Reading a nanobody interface on a META domain protein

The surface this nanobody covers is a loop and a neighbouring helix of a META domain-containing protein from Aliiroseovarius sp., where hydrophobic side chains lie among charged ones. All structures and outcomes here are computed predictions, judged at the interface, and none is a measurement.

Target sequence: MKYSNNIVAVFFLPLALAACTPDESLTAFVPPGSTWTLIEMNGEPVRFDTTLTFPEPGRIEGQAVCNRYSAAQTAPYPWFDAEDFVATKMACDGLADEQAYFDTLASIAFSEVSGPSLALSGESGEELIFALQ

Starting nanobody: QVQLQESGGGLVQAGGSLRLSCAASGSTIGDYDMGWYRQAPGKEREFVATISRGGSTDYADSVKGRFTISRDNAKNTVYLQMNSLKPEDTAVYYCAVEKTNPKLNYAWPLYWGQGTQVTVSS

Computed backbone of the complex, before any changes:
Amino acid sequence: MKYSNNIVAVFFLPLALAACTPDESLTAFVPPGSTWTLIEMNGEPVRFDTTLTFPEPGRIEGQAVCNRYSAAQTAPYPWFDAEDFVATKMACDGLADEQAYFDTLASIAFSEVSGPSLALSGESGEELIFALQ
Amino acid sequence: QVQLQESGGGLVQAGGSLRLSCAASGSTIGDYDMGWYRQAPGKEREFVATISRGGSTDYADSVKGRFTISRDNAKNTVYLQMNSLKPEDTAVYYCAVEKTNPKLNYAWPLYWGQGTQVTVSS
Repeated sequence: MKYSNNIVAVFFLPLALAACTPDESLTAFVPPGSTWTLIEMNGEPVRFDTTLTFPEPGRIEGQAVCNRYSAAQTAPYPWFDAEDFVATKMACDGLADEQAYFDTLASIAFSEVSGPSLALSGESGEELIFALQ
Repeated sequence: QVQLQESGGGLVQAGGSLRLSCAASGSTIGDYDMGWYRQAPGKEREFVATISRGGSTDYADSVKGRFTISRDNAKNTVYLQMNSLKPEDTAVYYCAVEKTNPKLNYAWPLYWGQGTQVTVSS
């Protein structure tokens, strides 16, 4: 029997373990491909259409009243932090509601998923409540 | 409350130039980001250009290299120089005071002017 069998036991590749970081963002805690509809903002029911989606790890997108938007969201659940925000620049009837939504979204620091309900909240009491479509 | 009045619109041939002015009253524009928007018939108002209170500018892709936004805070006035005009630039042009959310690095119109018609003929 050759000594070559003793060399094989030393060869493990830990690189795969270092590169294998699971998605900890909110995306991992919602159904894949789900769309969420805004139903309440800062304690009041909304009367406008706004959505939130999670197209990939660390990313949010949606349709607000006038504009499509996207942002990075890499904070681990249950934290939330919209970064690198981009939106189209259309002005339509209801732009003030969109401004309020974007301002509230910018203040969000926490997230909580509970079945078909998604709550986003800020440290100063800002709140967005979404329902699963 | 700030009030805005646009002027300088009119009929111009394709390839021509116009300079729009936006005179502000009721407040000094030196404290505000300012923008130009436009609305073609049957379409929503769309962004054209913005100038921050510090003088930084941004443009819609469709107008980059042809339009220049500027401000003269001493005259309380914002300008839009429009060169190499095309028929698709035909719209009512609106000046706006902008609100900026610094976390989002995003600005949107808060107060509007009355608008001025620009018509570009072929």

Numbering runs sequentially along each chain, without an antibody scheme. At the start, the binder's framework residues Arg45 and Phe47 form backbone hydrogen bonds with the target's Ala91 and Lys89, and Asp58 in CDR2 makes a salt bridge to that lysine. The binder's CDR3 loop spans the target's loop and helix. Each mutant is made from, and compared with, the best design so far, called the parent.

1. What happens when CDR3 takes two mutations, leucine 104 to phenylalanine and tyrosine 106 to tryptophan? The mutant performs about as well as the parent in silico. Phe104 keeps the leucine's packing on the target's Phe85, Phe102 and Ala106 and adds Ala82 and Leu105. Trp106 gains the target's Val86 but loses Phe102 and the tyrosine's hydrogen bond to the Thr88 backbone. Gains and losses may cancel, and the parent stays.

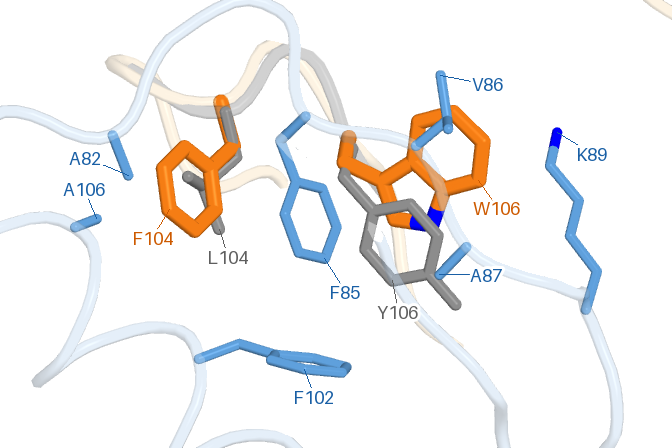
Leucine 104 to phenylalanine and tyrosine 106 to tryptophan near the target's Phe85, Lys89 and Phe102, with old side chains gray, new ones orange and target residues blue. The close-ups each come from a single predicted structure, whose polar contacts are dashed; only those that persist from model to model count as bonds in the text.

2. How does leucine 104 to proline fare? It is a far poorer predicted binder, with no reliable placement on the target. Proline probably cannot reach across the target's Phe85, Phe102 and Ala106 as leucine does, and it also restricts the loop's backbone.

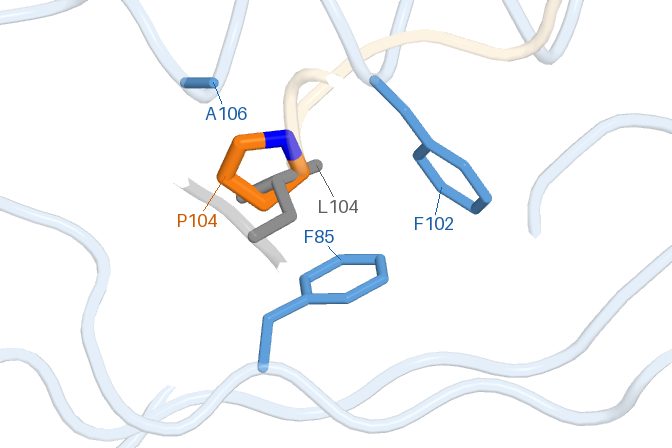
Leucine 104 to proline, laid onto the parent's pose, with the target's Phe85, Phe102 and Ala106.

3. What about proline 109 to arginine, further along CDR3? This mutant underperforms badly in silico, and its position on the target is uncertain. The proline rests against the target's Leu95, so a long, charged replacement may sacrifice both a hydrophobic contact and the loop's shape.

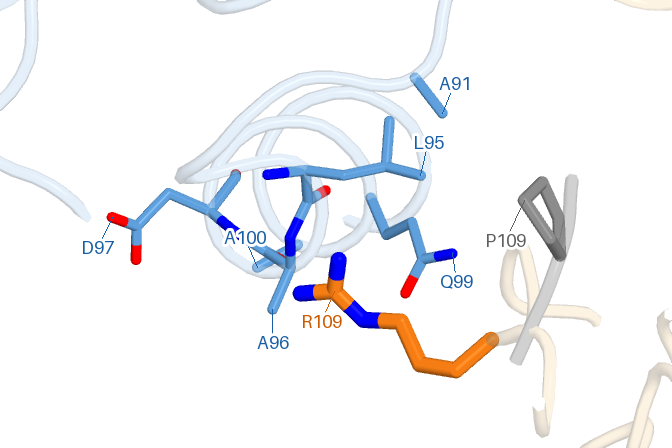
Proline 109 to arginine, laid onto the parent's pose, near the target's Ala91, Leu95 and Gln99.

4. What does leucine 104 to tyrosine do? The result is a much poorer predicted binder without a dependable pose. Since phenylalanine fits here in mutant 1, alongside another mutation, the likely trouble is the hydroxyl, which is costly to bury against the target's Phe85 and Phe102.

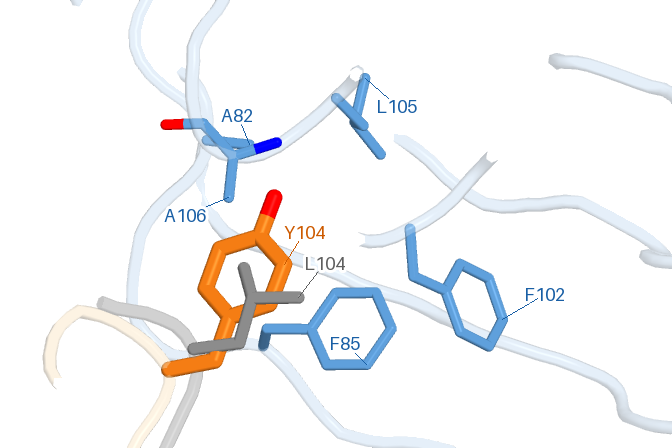
Leucine 104 to tyrosine, with the target's Phe85, Phe102 and Ala106.

5. Does asparagine 101 to glutamine, in CDR3, make a difference? The mutant outperforms the parent in silico and replaces it. Asparagine hydrogen-bonds to the target's Asp103, whereas the longer glutamine simply lies against it. The binder's Asp58 also loses its salt bridge to the target's Lys89, so the contacts do not explain the gain.

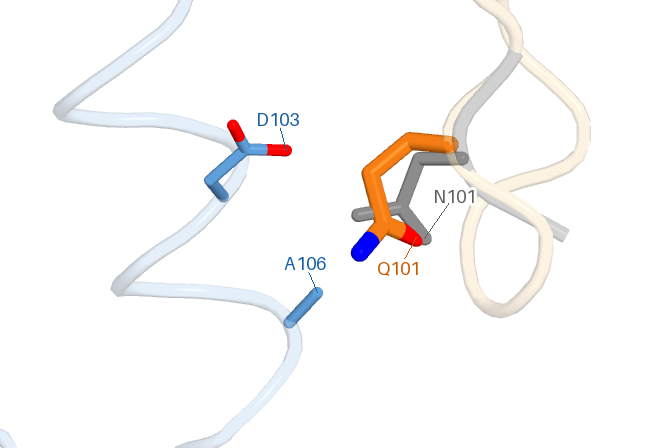
Asparagine 101 to glutamine, beside the target's Asp103 and Ala106.

6. And tryptophan 108 to methionine, where CDR3 faces the helix? This is a better predicted binder and becomes the parent. Methionine keeps the tryptophan's contacts with the target's Gln99 and Phe102 while giving up Leu95. Elsewhere, the binder's Arg45 settles against the target's Ala91 and the Asp58 salt bridge returns. A slimmer, flexible side chain may let the whole binder sit more snugly.

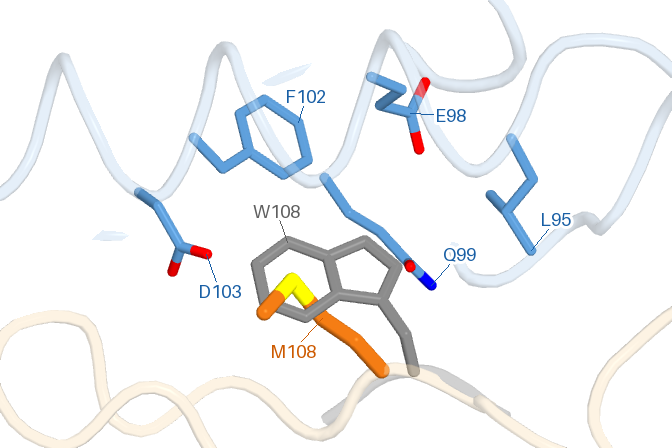
Tryptophan 108 to methionine, near the target's Leu95, Gln99 and Phe102.

7. What follows from arginine 53 to threonine in CDR2? In silico the mutant is level with the parent, which stays. Neither side chain touches the target consistently, which probably explains why removing the charge matters so little.

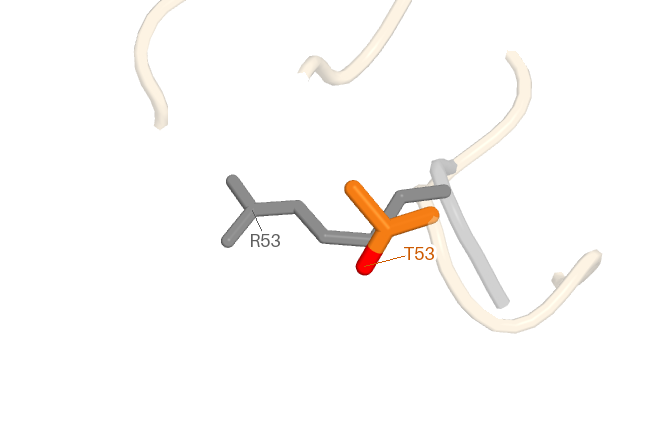
Arginine 53 to threonine, with no target residue close enough to be drawn.

8. What if arginine 53 to threonine comes with alanine 107 to proline in CDR3? The pair outperforms the parent in silico, and both mutations are carried forward. Thr53 still makes no lasting contact, but Pro107 meets the target's Lys89, which alanine does not. The binder's Met108 adds contact with the target's Asp103, while the binder's Lys103 loses a hydrogen bond to the target's Ala82 backbone. Because threonine alone changes little, proline is the likely contributor, perhaps stiffening the loop as well as touching the lysine.

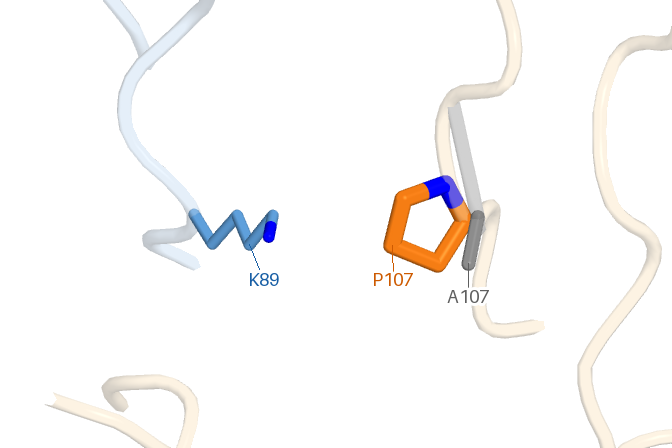
Alanine 107 to proline, beside the target's Lys89.

9. How do tyrosine 106 to leucine and methionine 108 to glycine work together? They give a far poorer predicted binder with no trustworthy pose. Both original side chains cover the target's Phe102, and the tyrosine also spans Phe85, Ala87 and Lys89. Shrinking both plausibly removes too much packing, and glycine may loosen the loop, but their effects cannot be separated here.

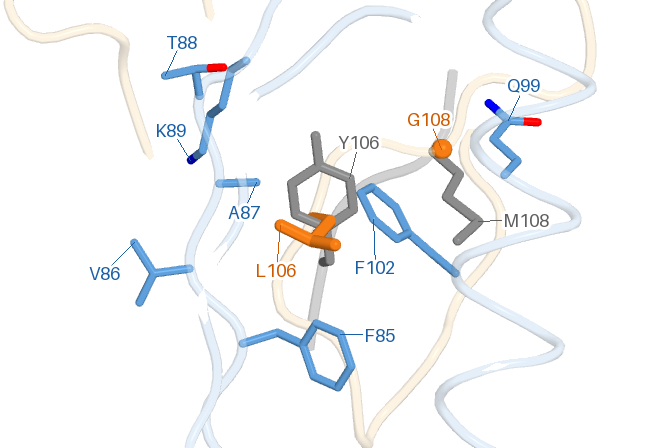
Tyrosine 106 to leucine and methionine 108 to glycine, near the target's Phe85, Lys89, Gln99 and Phe102.

10. What comes of proline 107 to tyrosine? The mutant underperforms in silico. Tyr107 still touches the target's Lys89, but the binder's Tyr106 no longer does, and the binder's Lys103 regains its bond to the target's Ala82 backbone. Contact with the lysine from position 107 seems insufficient by itself, suggesting that proline also shapes the loop.

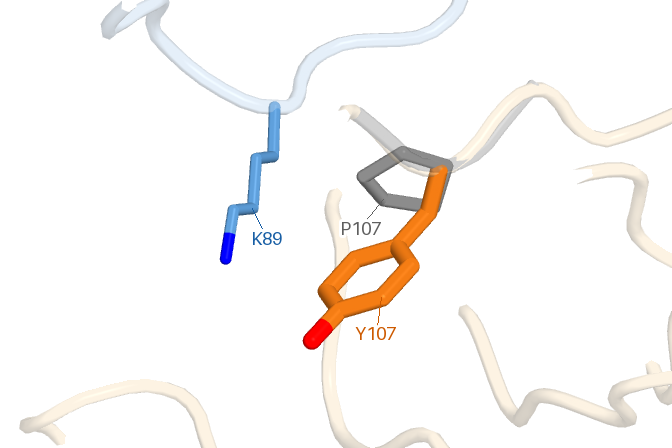
Proline 107 to tyrosine, beside the target's Lys89.

11. Suppose leucine 104 to phenylalanine is paired with proline 107 to phenylalanine? That makes a poorer predicted binder. Phe104 again adds the target's Ala82 and Leu105, and the binder's bond to the Ala82 backbone returns. However, Phe107 has no stable contact, and the binder's Met108 slips off the target's Phe102 and Asp103. Losing the proline is a plausible cause, though this pair does not isolate it.

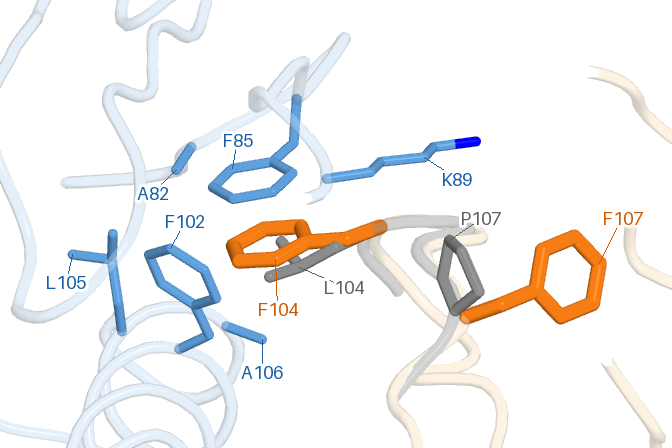
Leucine 104 to phenylalanine and proline 107 to phenylalanine, near the target's Phe85, Lys89 and Phe102.

12. Where does tyrosine 106 to arginine lead? It leads to a much poorer predicted binder that cannot be placed with confidence. Arginine would bring a positive charge to the target's hydrophobic Phe85, Ala87 and Phe102, close to the like-charged Lys89, which is probably unfavorable on both counts.

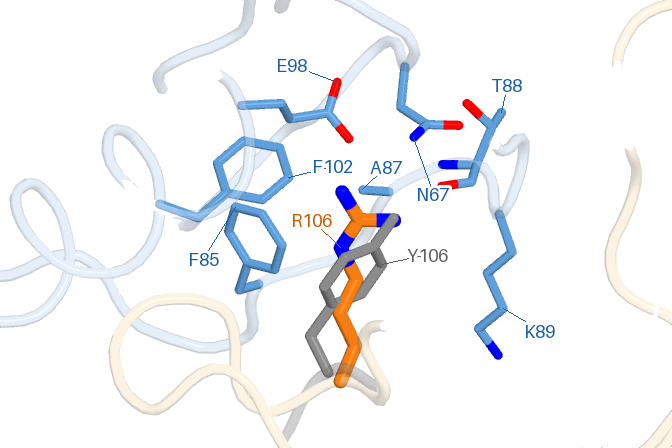
Tyrosine 106 to arginine, laid onto the parent's pose, near the target's Phe85, Lys89, Glu98 and Phe102.

13. Does leucine 110 to tyrosine, late in CDR3, change anything? The mutant roughly matches the parent in silico and is not kept. Leucine only grazes the target's Gln99 and tyrosine makes no persistent contact, so this position appears peripheral.

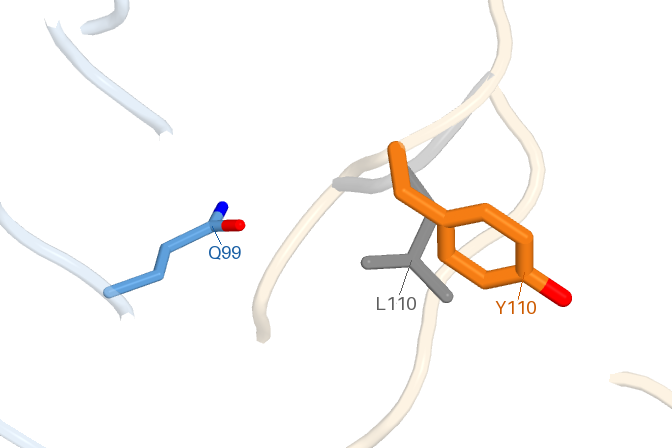
Leucine 110 to tyrosine, with the target's Gln99.

14. What of leucine 104 to tyrosine together with tyrosine 106 to phenylalanine? This pair underperforms by a wide margin in silico. Tyr104 hydrogen-bonds to the target's Asp103 and the helix backbone but leaves Ala106. Phe106 adds the target's Val86 and loses the Thr88 bond. The binder's Lys103 gains bonds to the target's backbone at Ala82, Asp84 and Phe85, while its Met108 leaves the target's Phe102 and Asp103. The new hydrogen bonds apparently do not repay the disturbed packing, and mutant 4 makes Tyr104 the main suspect.

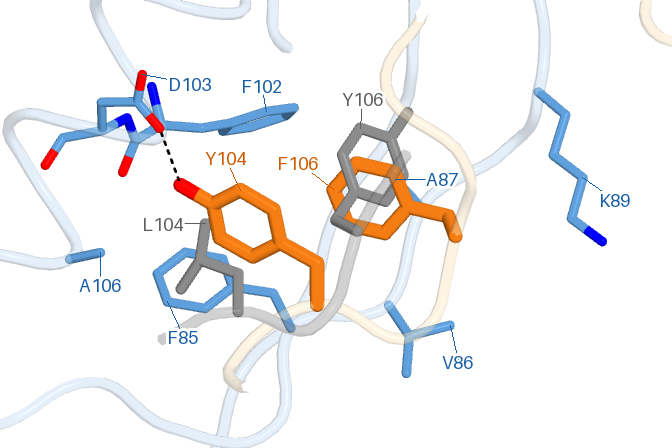
Leucine 104 to tyrosine and tyrosine 106 to phenylalanine, near the target's Phe85, Lys89, Phe102 and Asp103.

15. How does methionine 108 to isoleucine compare? It is a far poorer predicted binder. Isoleucine retains the target's Gln99 but loses Phe102 and Asp103. Shorter and branched near the backbone, it probably lacks the reach that both methionine and tryptophan have.

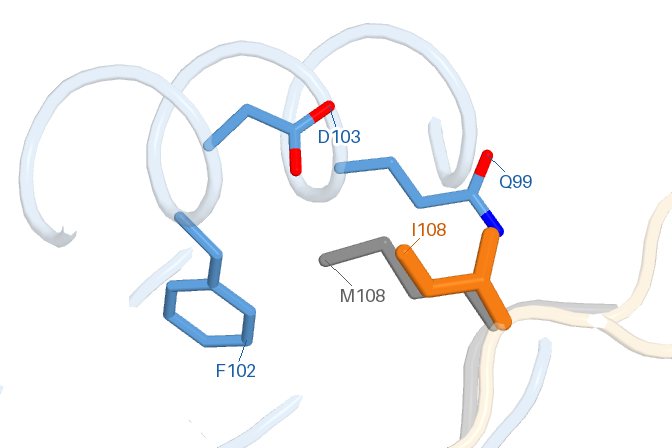
Methionine 108 to isoleucine, with the target's Gln99, Phe102 and Asp103.

16. What happens with glutamine 101 to threonine and proline 109 to leucine? The mutant underperforms severely in silico, and no convincing pose emerges. In the parent, Gln101 just brushes the target's Asp103 and Ala106, while the Pro109 backbone hydrogen-bonds to the target's Gln99. Together with mutant 3, this suggests that the proline holds the loop in place, although the threonine may also contribute.

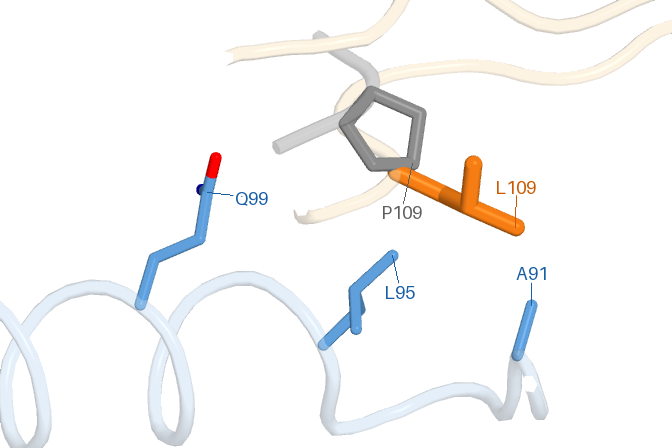
Proline 109 to leucine, near the target's Ala91, Leu95 and Gln99.

17. And leucine 104 to aspartate? The outcome is a much poorer predicted binder whose pose is unresolved. A short, charged side chain would lose the packing on the target's Phe85, Phe102 and Ala106, and likely pays heavily for shedding water there.

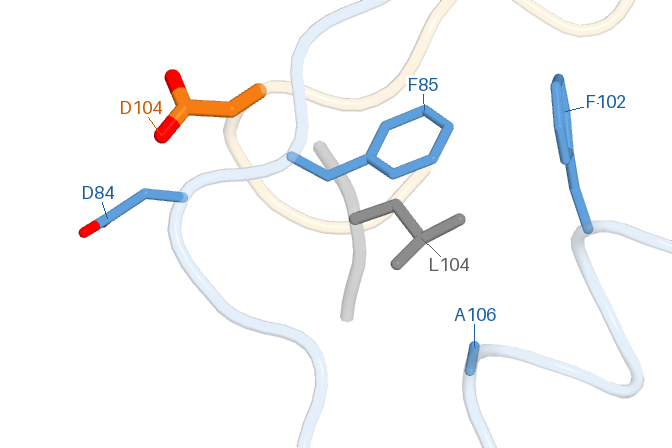
Leucine 104 to aspartate, laid onto the parent's pose, with the target's Asp84, Phe85, Phe102 and Ala106.

18. What does leucine 104 to phenylalanine do alongside tyrosine 106 to leucine? The mutant is on a par with the parent in silico, and the parent stays. Leu106 keeps the target's Phe85 and Phe102 but gives up Ala87, Thr88 and Lys89, and the binder's Met108 loses the target's Phe102 and Asp103. Phe104's wider reach to the target's Ala82 and Leu105, with the binder's restored bond to the Ala82 backbone, may compensate.

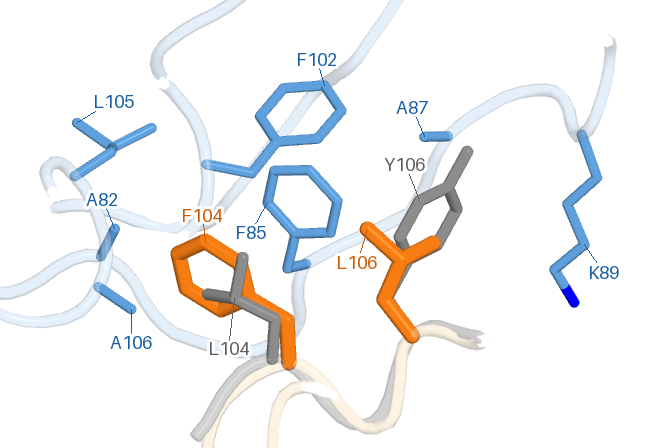
Leucine 104 to phenylalanine and tyrosine 106 to leucine, near the target's Phe85, Phe102 and Leu105.

The best design is mutant 8, carrying arginine 53 to threonine, asparagine 101 to glutamine, alanine 107 to proline and tryptophan 108 to methionine. It is a far better predicted binder than the start, with a confidently modelled interface.

Final nanobody: QVQLQESGGGLVQAGGSLRLSCAASGSTIGDYDMGWYRQAPGKEREFVATISTGGSTDYADSVKGRFTISRDNAKNTVYLQMNSLKPEDTAVYYCAVEKTQPKLNYPMPLYWGQGTQVTVSS

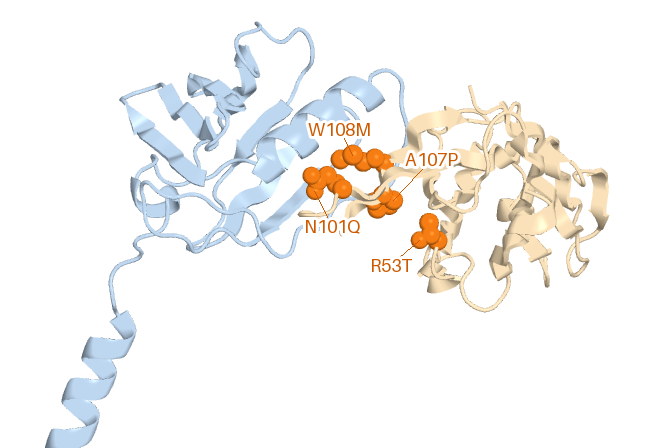
The final complex, with the target pale blue, the binder pale orange and side chains that differ from the start as orange spheres.

The predictions favor a binder that covers the target's Phe85 and Phe102 with hydrophobic CDR3 side chains. Binder position 104 suits leucine, with phenylalanine tolerated in some pairings. Position 106 suits tyrosine, which also bonds to the target's Thr88 backbone, though tryptophan or leucine holds level alongside Phe104. Position 108 does best with long, flexible methionine, flanked by prolines at 107 and 109. Glutamine is preferred to asparagine at 101 for unclear reasons, while 53 and 110 seem to matter little.

Around this core, the best model keeps the framework's backbone bonds to the target's Lys89 and Ala91, and salt bridges from the binder's Asp58 and Lys103 to the target's Lys89 and Asp81, respectively. None of those binder positions is varied here. The predictions argue against proline, tyrosine or aspartate at 104, arginine at 106, a shortened side chain at 108, and replacing the proline at either 107 or 109.